# Side-chain replacements in a minibinder for ribosomal protein uL30

The target is large ribosomal subunit protein uL30 from Methanosarcina barkeri.

Target sequence: MYAIVRLRGQVNVRYTIEDTMKMLRLHKVNHCVLVPENPHFKGMVQKVKDYVAFGKIDANTLAEILENRGRLEGDTRLTEEYIRENTAYDSIQAFAEAVVNGETTLKSVPKLKPVFRLHPPRKGHAGIKRTVQQGGELGDHGDGINALLHKMR

Starting binder sequence: GEAEELERQIDALSMQFLRVEDRQAEIEKEMAAEFQRLKKESPEAAAEQKEQMRAFARLAKEVRGGFLAQINDLERRKREAEARQ

In silico complex, binder last:
């Protein structure tokens, strides 16, 4: 399971990149989506790699994001009680584990929005015009995406 | 060419994957609604429903995994075809 965070804005973005962002539902900076680890989505991520941070999300990080940033249609908060009342899972942690393991998807929760509006990181991004290899934030963080997402909770 | 044909196959299979994922999510929501109803009537019936939901989730994961494995193989073949060009 990849998490993808948009880091760079819409100004002077080539239409092909913005079309891919639209398909990923990454319309605004600091929005985050989840995609399965497959070649189709990997190809989409490569097209936008200069505008996003991405990597393999773990269950604890997803649970934290769901708790802090999970939203239902109508912009109400996702709660532990809503999960218990509308799914077979007893907690957000249990649901997040199932999603990361591929046992279920975010779509299985009625009315859950598929895009997370994250907070800007406390100390700012390392650099939104440089890759991770260059000491910035762009591209593949691997497991390091979880540290970035924690800062954006 | 071969690479363009493989890309069309990847796109088609990816669309099927997304449709399968959507159908599986709807089934999961229906099973969860039934589970919540049964909790009010019979702990034994609710436990059986939860077991069925787990069984469905395992099967659904296997089905999605099969699509992803095929897509991965087609992507590998496409990259090899592109390298030959």
């Amino acid at each position: 399971m990849y998490a993808i965070v948009r880091l760079r804005g819409q100004v002077n973005v080539r239409y092909t990149i913005e079309d891919t962002m639209k398909m990923l539902r990454l319309h605004k900076v600091n929005h985050c989506v989840l995609v399965p680890e497959n070649p189709h989505f990997k190809g989409m991520v490569q097209k936008v790699k200069d505008y996003v941070a991405f990597g393999k999300i773990d269950a604890n990080t997803l649970a934290e994001i769901l708790e802090n940033r999970g939203r239902l249609e109508g912009d109400t908060r996702l709660t532990e009680e809503y999960i218990r009342e509308n799914t077979a899972y007893d907690s957000i942690q249990a649901f997040a584990e199932a999603v990361v393991n591929g046992e279920t998807t975010l779509k299985s929760v009625p009315k859950l929005k598929p895009v997370f509006r994250l907070h800007p990181p406390r100390k700012g991004h390392a650099g939104i015009k440089r890759t991770v290899q260059q000491g910035g934030e762009l591209g593949d963080h691997g497991d390091g995406i979880n540290a970035l997402l924690h800062k954006m909770r | 060419g071969e690479a363009e044909e493989l890309e069309r196959q990847i796109d088609a299979l990816s669309m099927q994957f997304l449709r399968v994922e959507d159908r599986q999510a709807e089934i999961e929501k229906e099973m969860a609604a039934e589970f919540q109803r049964l909790k009010k009537e019979s702990p034994e019936a609710a436990a059986e429903q939860k077991e069925q939901m787990r069984a469905f989730a395992r099967l659904a994961k296997e089905v999605r995994g099969g699509f992803l494995a095929q897509i991965n193989d087609l992507e590998r073949r496409k990259r090899e075809a592109e390298a030959r060009q």

All structures and effects on binding described here are computed, not measured.

## K61Q

Binder K61, in helix 2, hydrogen-bonds to the backbone of target N101 and rests against G102 and E103. Can glutamine stand in for it?

The predicted effect is negative, so the starting design remains the current lead. This candidate cannot be placed reliably on the target, leaving no contacts to explain the result.

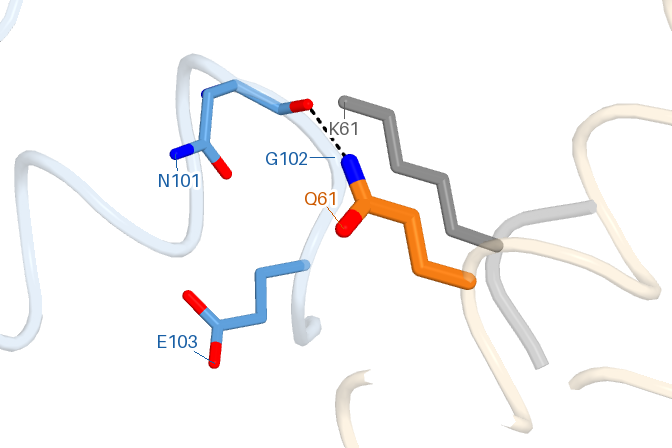
K61Q beside target N101, G102 and E103, with the old side chain gray, the new one orange and target residues blue. In every panel, a dashed line is a polar contact in that particular model; the text follows the consensus of the predictions, so the two can differ.

## E75F

Binder E75, in helix 2, lies against target P39. What does an aromatic ring do here?

It is predicted to be harmless, with no advantage, and is not kept. F75 reaches target H40 as well as P39, but losses elsewhere, including binder L18's contact with target F41, may offset that.

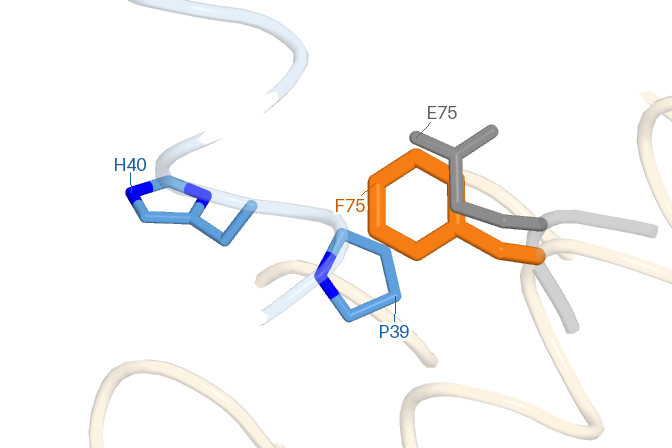
E75F with target P39 and H40.

## R64H

In helix 2, binder R64 hydrogen-bonds to the backbone of target G102. How does histidine compare?

Predicted binding is about the same, and the current lead stands. H64 keeps the bond and nestles against G102, suggesting that this contact does not need arginine's length.

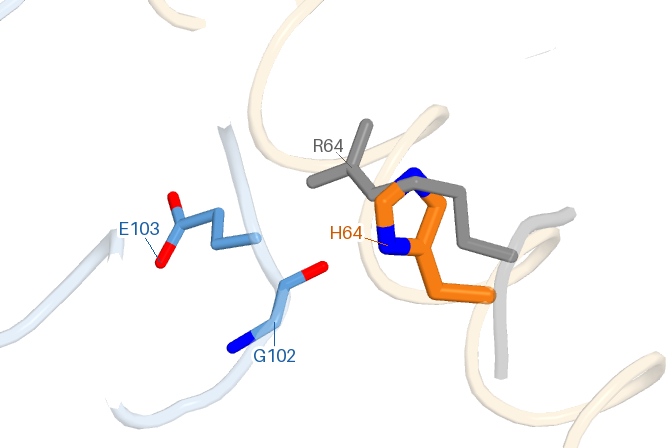
R64H near target G102 and E103, with the old binder laid onto the new pose.

## K61L

What if binder K61, which touches target G102 and E103 and bonds to the N101 backbone, becomes leucine?

The modelled interface holds level, and lysine stays. L61 loses the hydrogen bond but still meets G102 and E103. Since leucine is tolerated and glutamine is not, hydrocarbon contact may matter more here than charge.

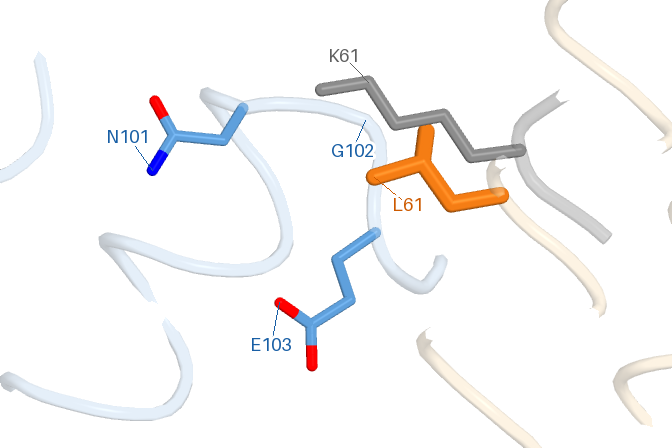
K61L with target N101, G102 and E103.

## S14T + K29L + E44S

In binder helix 1, S14 touches target H40, and K29 touches target S108 and P110. Binder E44, in helix 2, has no steady partner. What comes of replacing all three?

The predicted effect is neutral, and none is carried forward. T14 retains target H40, L29 retains only P110, and S44 remains unengaged. Gains and losses elsewhere may cancel.

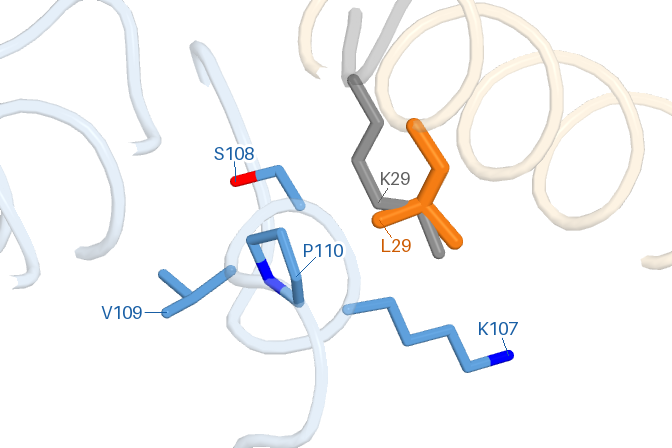
K29L with target K107, S108, V109 and P110.

## F35R

Binder F35, in helix 1, makes no lasting contact with the target. Does arginine change anything?

This candidate is predicted to bind far more tightly and becomes the current lead. R35 hydrogen-bonds to the backbone of target R84 and T87, where a helix gives way to a loop. Its long side chain probably brings hydrogen-bond donors to carbonyl oxygens that phenylalanine cannot engage.

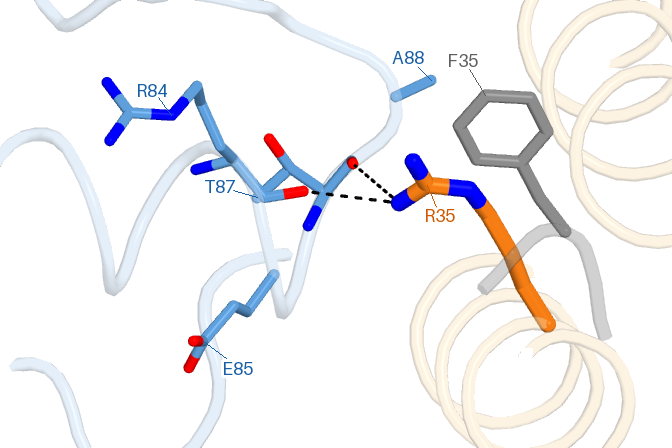
F35R with target R84, E85, T87 and A88.

## L18E + E21M + E28A

Along binder helix 1, L18 meets target F41, E21 meets target T105, and E28 hydrogen-bonds to target T104 while touching S108. How do these replacements fare together?

The modelled interface deteriorates, and the set is dropped. E18 keeps F41 and bonds to target N38, but M21 and A28 only graze the target, and binder R35 loses its backbone bonds. Losing the bonds from E28 and R35 may be the cost, though no single replacement can be blamed.

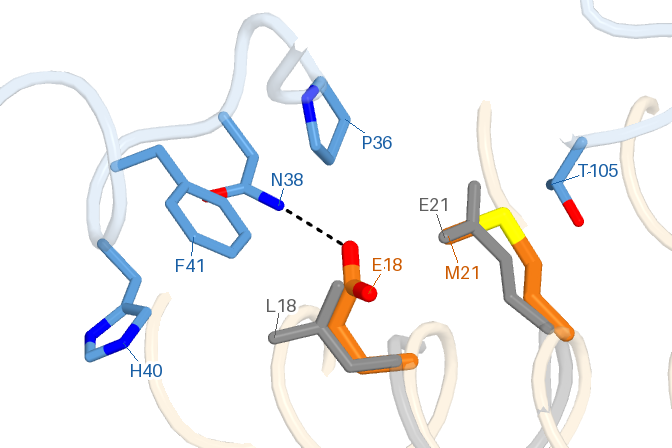
L18E + E21M with target P36, N38, H40, F41 and T105.

## E21T

Binder E21 rests against target T105. Will threonine serve in its place?

The replacement is predicted to be harmful and is discarded. T21 only brushes T105, and binder I10 loses contact with target P39. The shorter side chain may lack the reach, and its β-branching generally suits a helix less well.

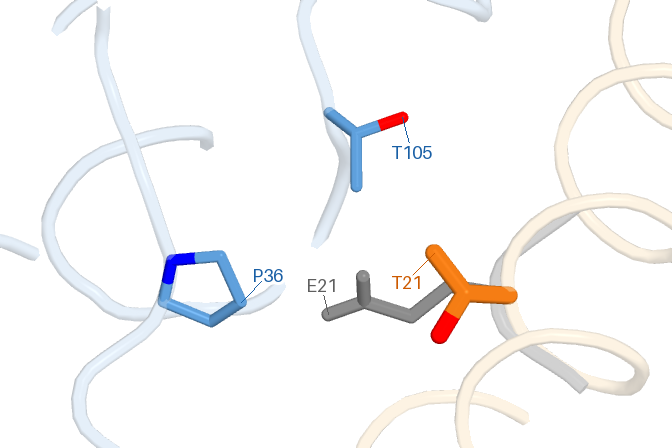
E21T with target P36 and T105.

## R64N

In the current lead, binder R64 hydrogen-bonds to the backbone of target G102 and E103. What happens with a small, neutral amide?

The predicted effect is positive, and R64N joins F35R in the current lead. N64 bonds to the same loop residues, perhaps with less flexibility to give up than arginine. Contacts also shift elsewhere, with binder R35 gaining a bond to the target E85 backbone, so the benefit may not be purely local.

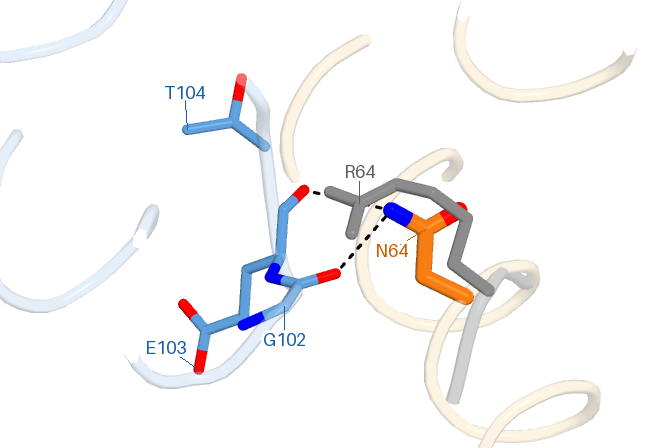
R64N near target G102, E103 and T104, with the old binder laid onto the new pose.

## L18E + E21M + L68Q

Binder L18 and E21 touch target F41 and T105 respectively, while binder L68, in helix 2, now lies against target G102. How do L18E and E21M fare alongside L68Q?

The modelled interface improves slightly, and all three enter the current lead. E18 meets target P36, M21 sits against T105, and Q68 hydrogen-bonds to the N101 backbone, which a leucine side chain cannot do. That bond, or keeping binder E28, could explain the contrast with the earlier combination, but neither is tested alone.

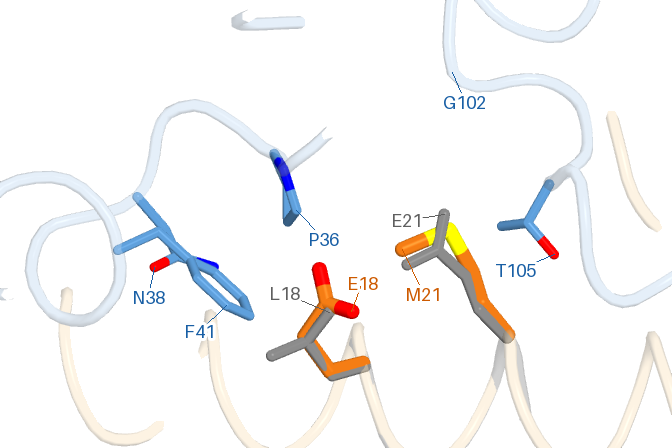
L18E + E21M with target P36, N38, F41, G102 and T105.

## D11M

Binder D11, in helix 1, contacts target P39. Does a longer, nonpolar side chain make a difference?

Predicted binding hardly moves, so aspartate stays. M11 extends to target H40 too, but binder K50 loses its contacts with target A88 and Y89, possibly evening things out.

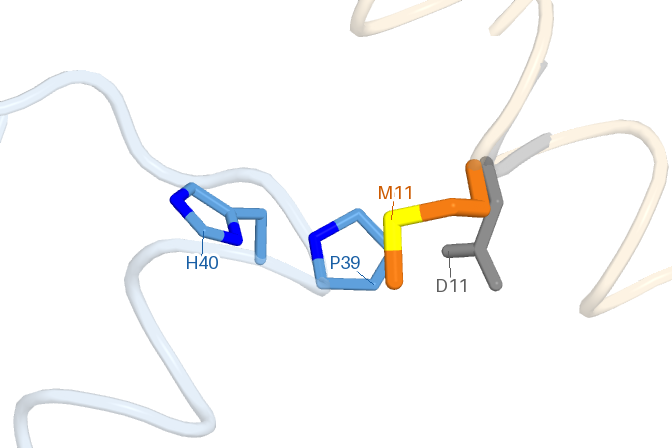
D11M with target P39 and H40.

## A45G

Binder A45, in helix 2, has no steady target partner. What follows from removing its methyl group?

The change is predicted to be harmless but is not adopted. G45 is likewise unengaged, which probably explains the indifference, although glycine generally destabilizes helices.

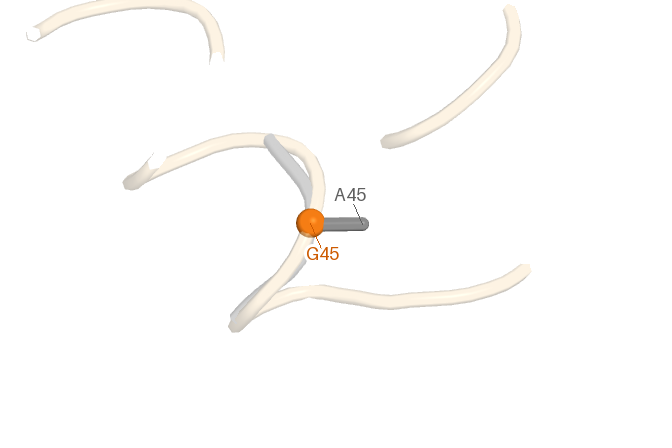
A45G, with no target residue close enough to be drawn.

## K39H

Binder K39, in helix 1, forms a salt bridge with target E85. What does histidine do there?

The predicted effect is neutral, leaving the current lead in place. H39 has no steady target contact, while binder Q36 switches its hydrogen bond from target E85 to N86. The bridge seems dispensable, perhaps because binder R35 also pairs with E85.

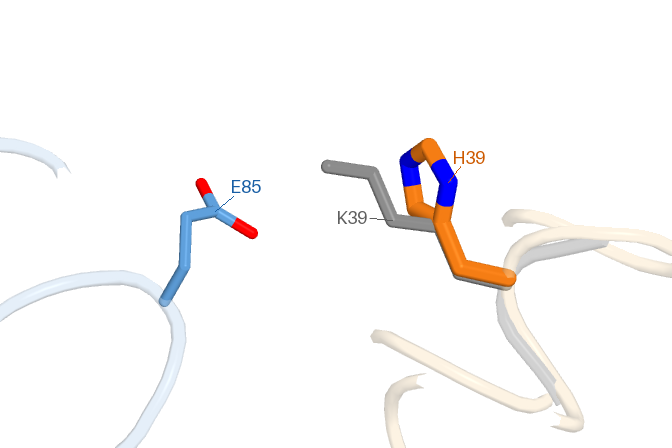
K39H with target E85.

## R54K

Binder R54, in helix 2, makes a salt bridge with target D90. Does it matter which basic residue sits here?

The modelled interface is about as good, and arginine is retained. K54 preserves the bridge and also touches target A88, suggesting that either positive side chain will do.

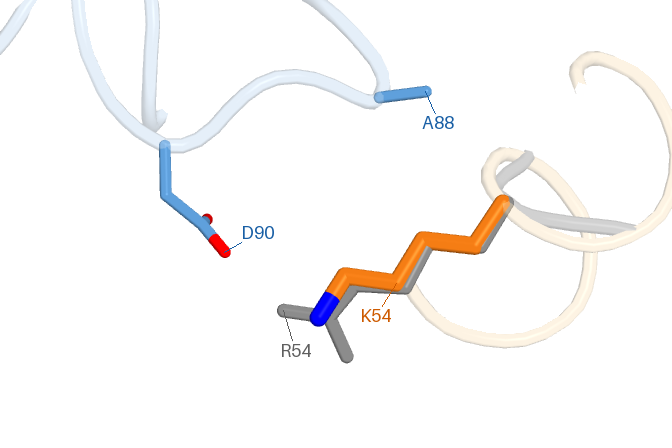
R54K with target A88 and D90.

## A25D + R35K + N72D

Binder A25, in helix 1, sits against target K107 and S108. Binder R35 holds target E85 by a salt bridge and a backbone hydrogen bond, while binder N72, in helix 2, has no steady contact. What is the combined effect?

The candidate is predicted to bind far more weakly and is rejected. Yet D25 keeps its neighbours and bonds to target T105, K35 retains the E85 interactions, and D72 stays unengaged. Binder D11, S14 and M21 do lose contacts, hinting that helix 1 shifts. Crowding at position 25 or losing arginine's broad donor group might contribute, but the contacts do not identify the cause.

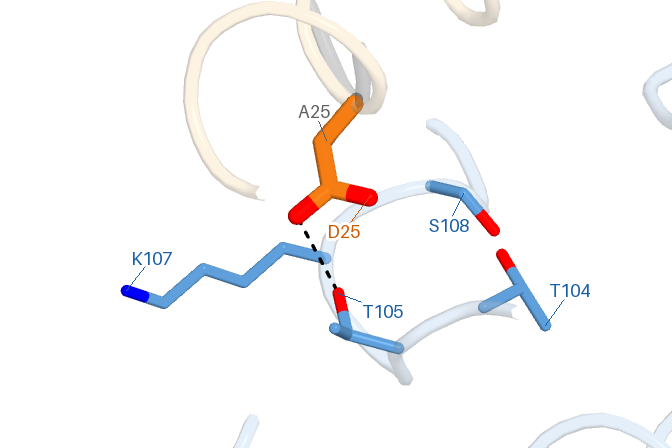
A25D with target T104, T105, K107 and S108.

## K50L

Binder K50, in helix 2, bonds to the backbone of target R84, T87 and Y89, touches A88 and forms a salt bridge with D90. How does leucine fare?

It is predicted to be harmless, though it is not kept. L50 merely skims target T87. Binder R54 picks up target A88, but the contacts do not really explain why so much can be lost at so little cost.

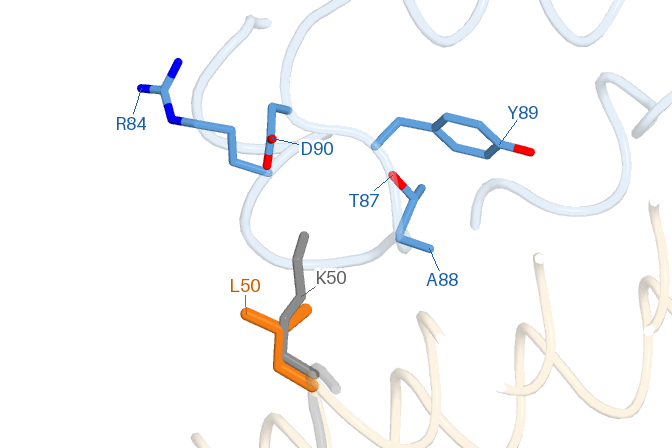
K50L with target R84, T87, A88, Y89 and D90.

## D11M + K29N + K61R

On the binder, D11 touches target P39, K29 touches target S108 and P110, and K61 lies against target E103 in a salt bridge. What happens when all three change?

Predicted binding is essentially unchanged, and the current lead stands. M11 adds target H40, N29 keeps P110 and bonds to the K107 backbone, and R61 preserves the bridge. Each apparently covers much of its predecessor's role.

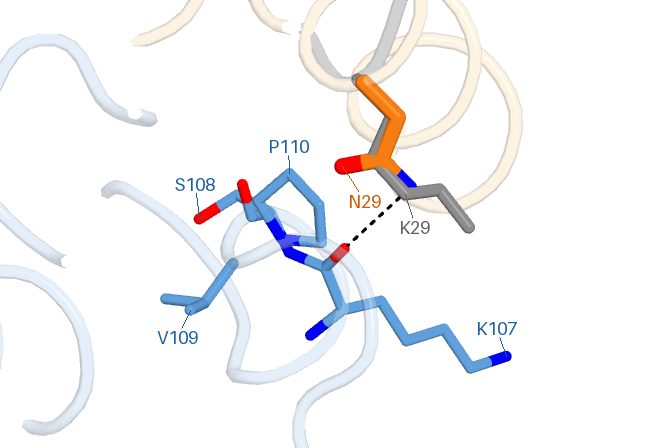
K29N with target K107, S108, V109 and P110.

## L18E + E21M + F35R + R64N + L68Q

The best design of the series carries these replacements and is predicted to bind far more tightly than the start.

Final sequence: GEAEELERQIDALSMQFERVMDRQAEIEKEMAAERQRLKKESPEAAAEQKEQMRAFARLAKEVNGGFQAQINDLERRKREAEARQ

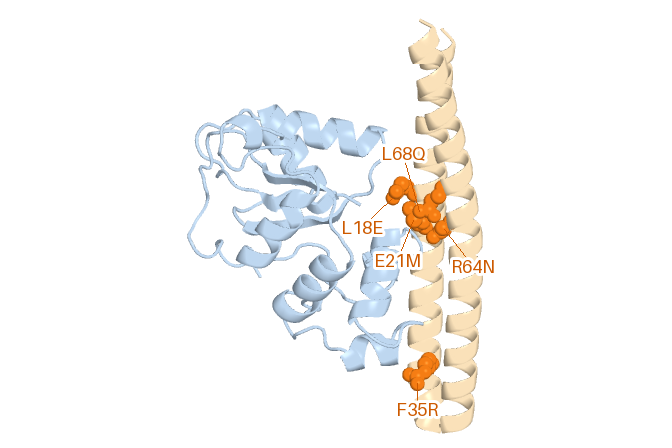
The whole final complex, with the target pale blue, the binder pale orange and side chains that differ from the start as orange spheres.

## What this target wants from a binder

The predictions favor side chains that hydrogen-bond to the target's exposed backbone. The clearest cases are arginine at binder position 35, facing target R84 to T87, and asparagine at 64, facing target G102 and E103. Glutamine at binder 68 fits the pattern, although its slight gain is shared with E18 and M21.

Along binder helix 1, they favor a long side chain at 21 to reach target T105, and keeping the small A25 and the longer E28 beside target S108, though the evidence for those two comes only from combinations. Binder position 61 accepts lysine, leucine or, in combination, arginine, all of which lay hydrocarbon against target E103. The salt bridges from binder K39 and K50 each appear dispensable, and extra contact with target H40 brings no net gain.

The predictions argue against glutamine at binder 61, threonine at 21, and the combinations L18E + E21M + E28A and A25D + R35K + N72D.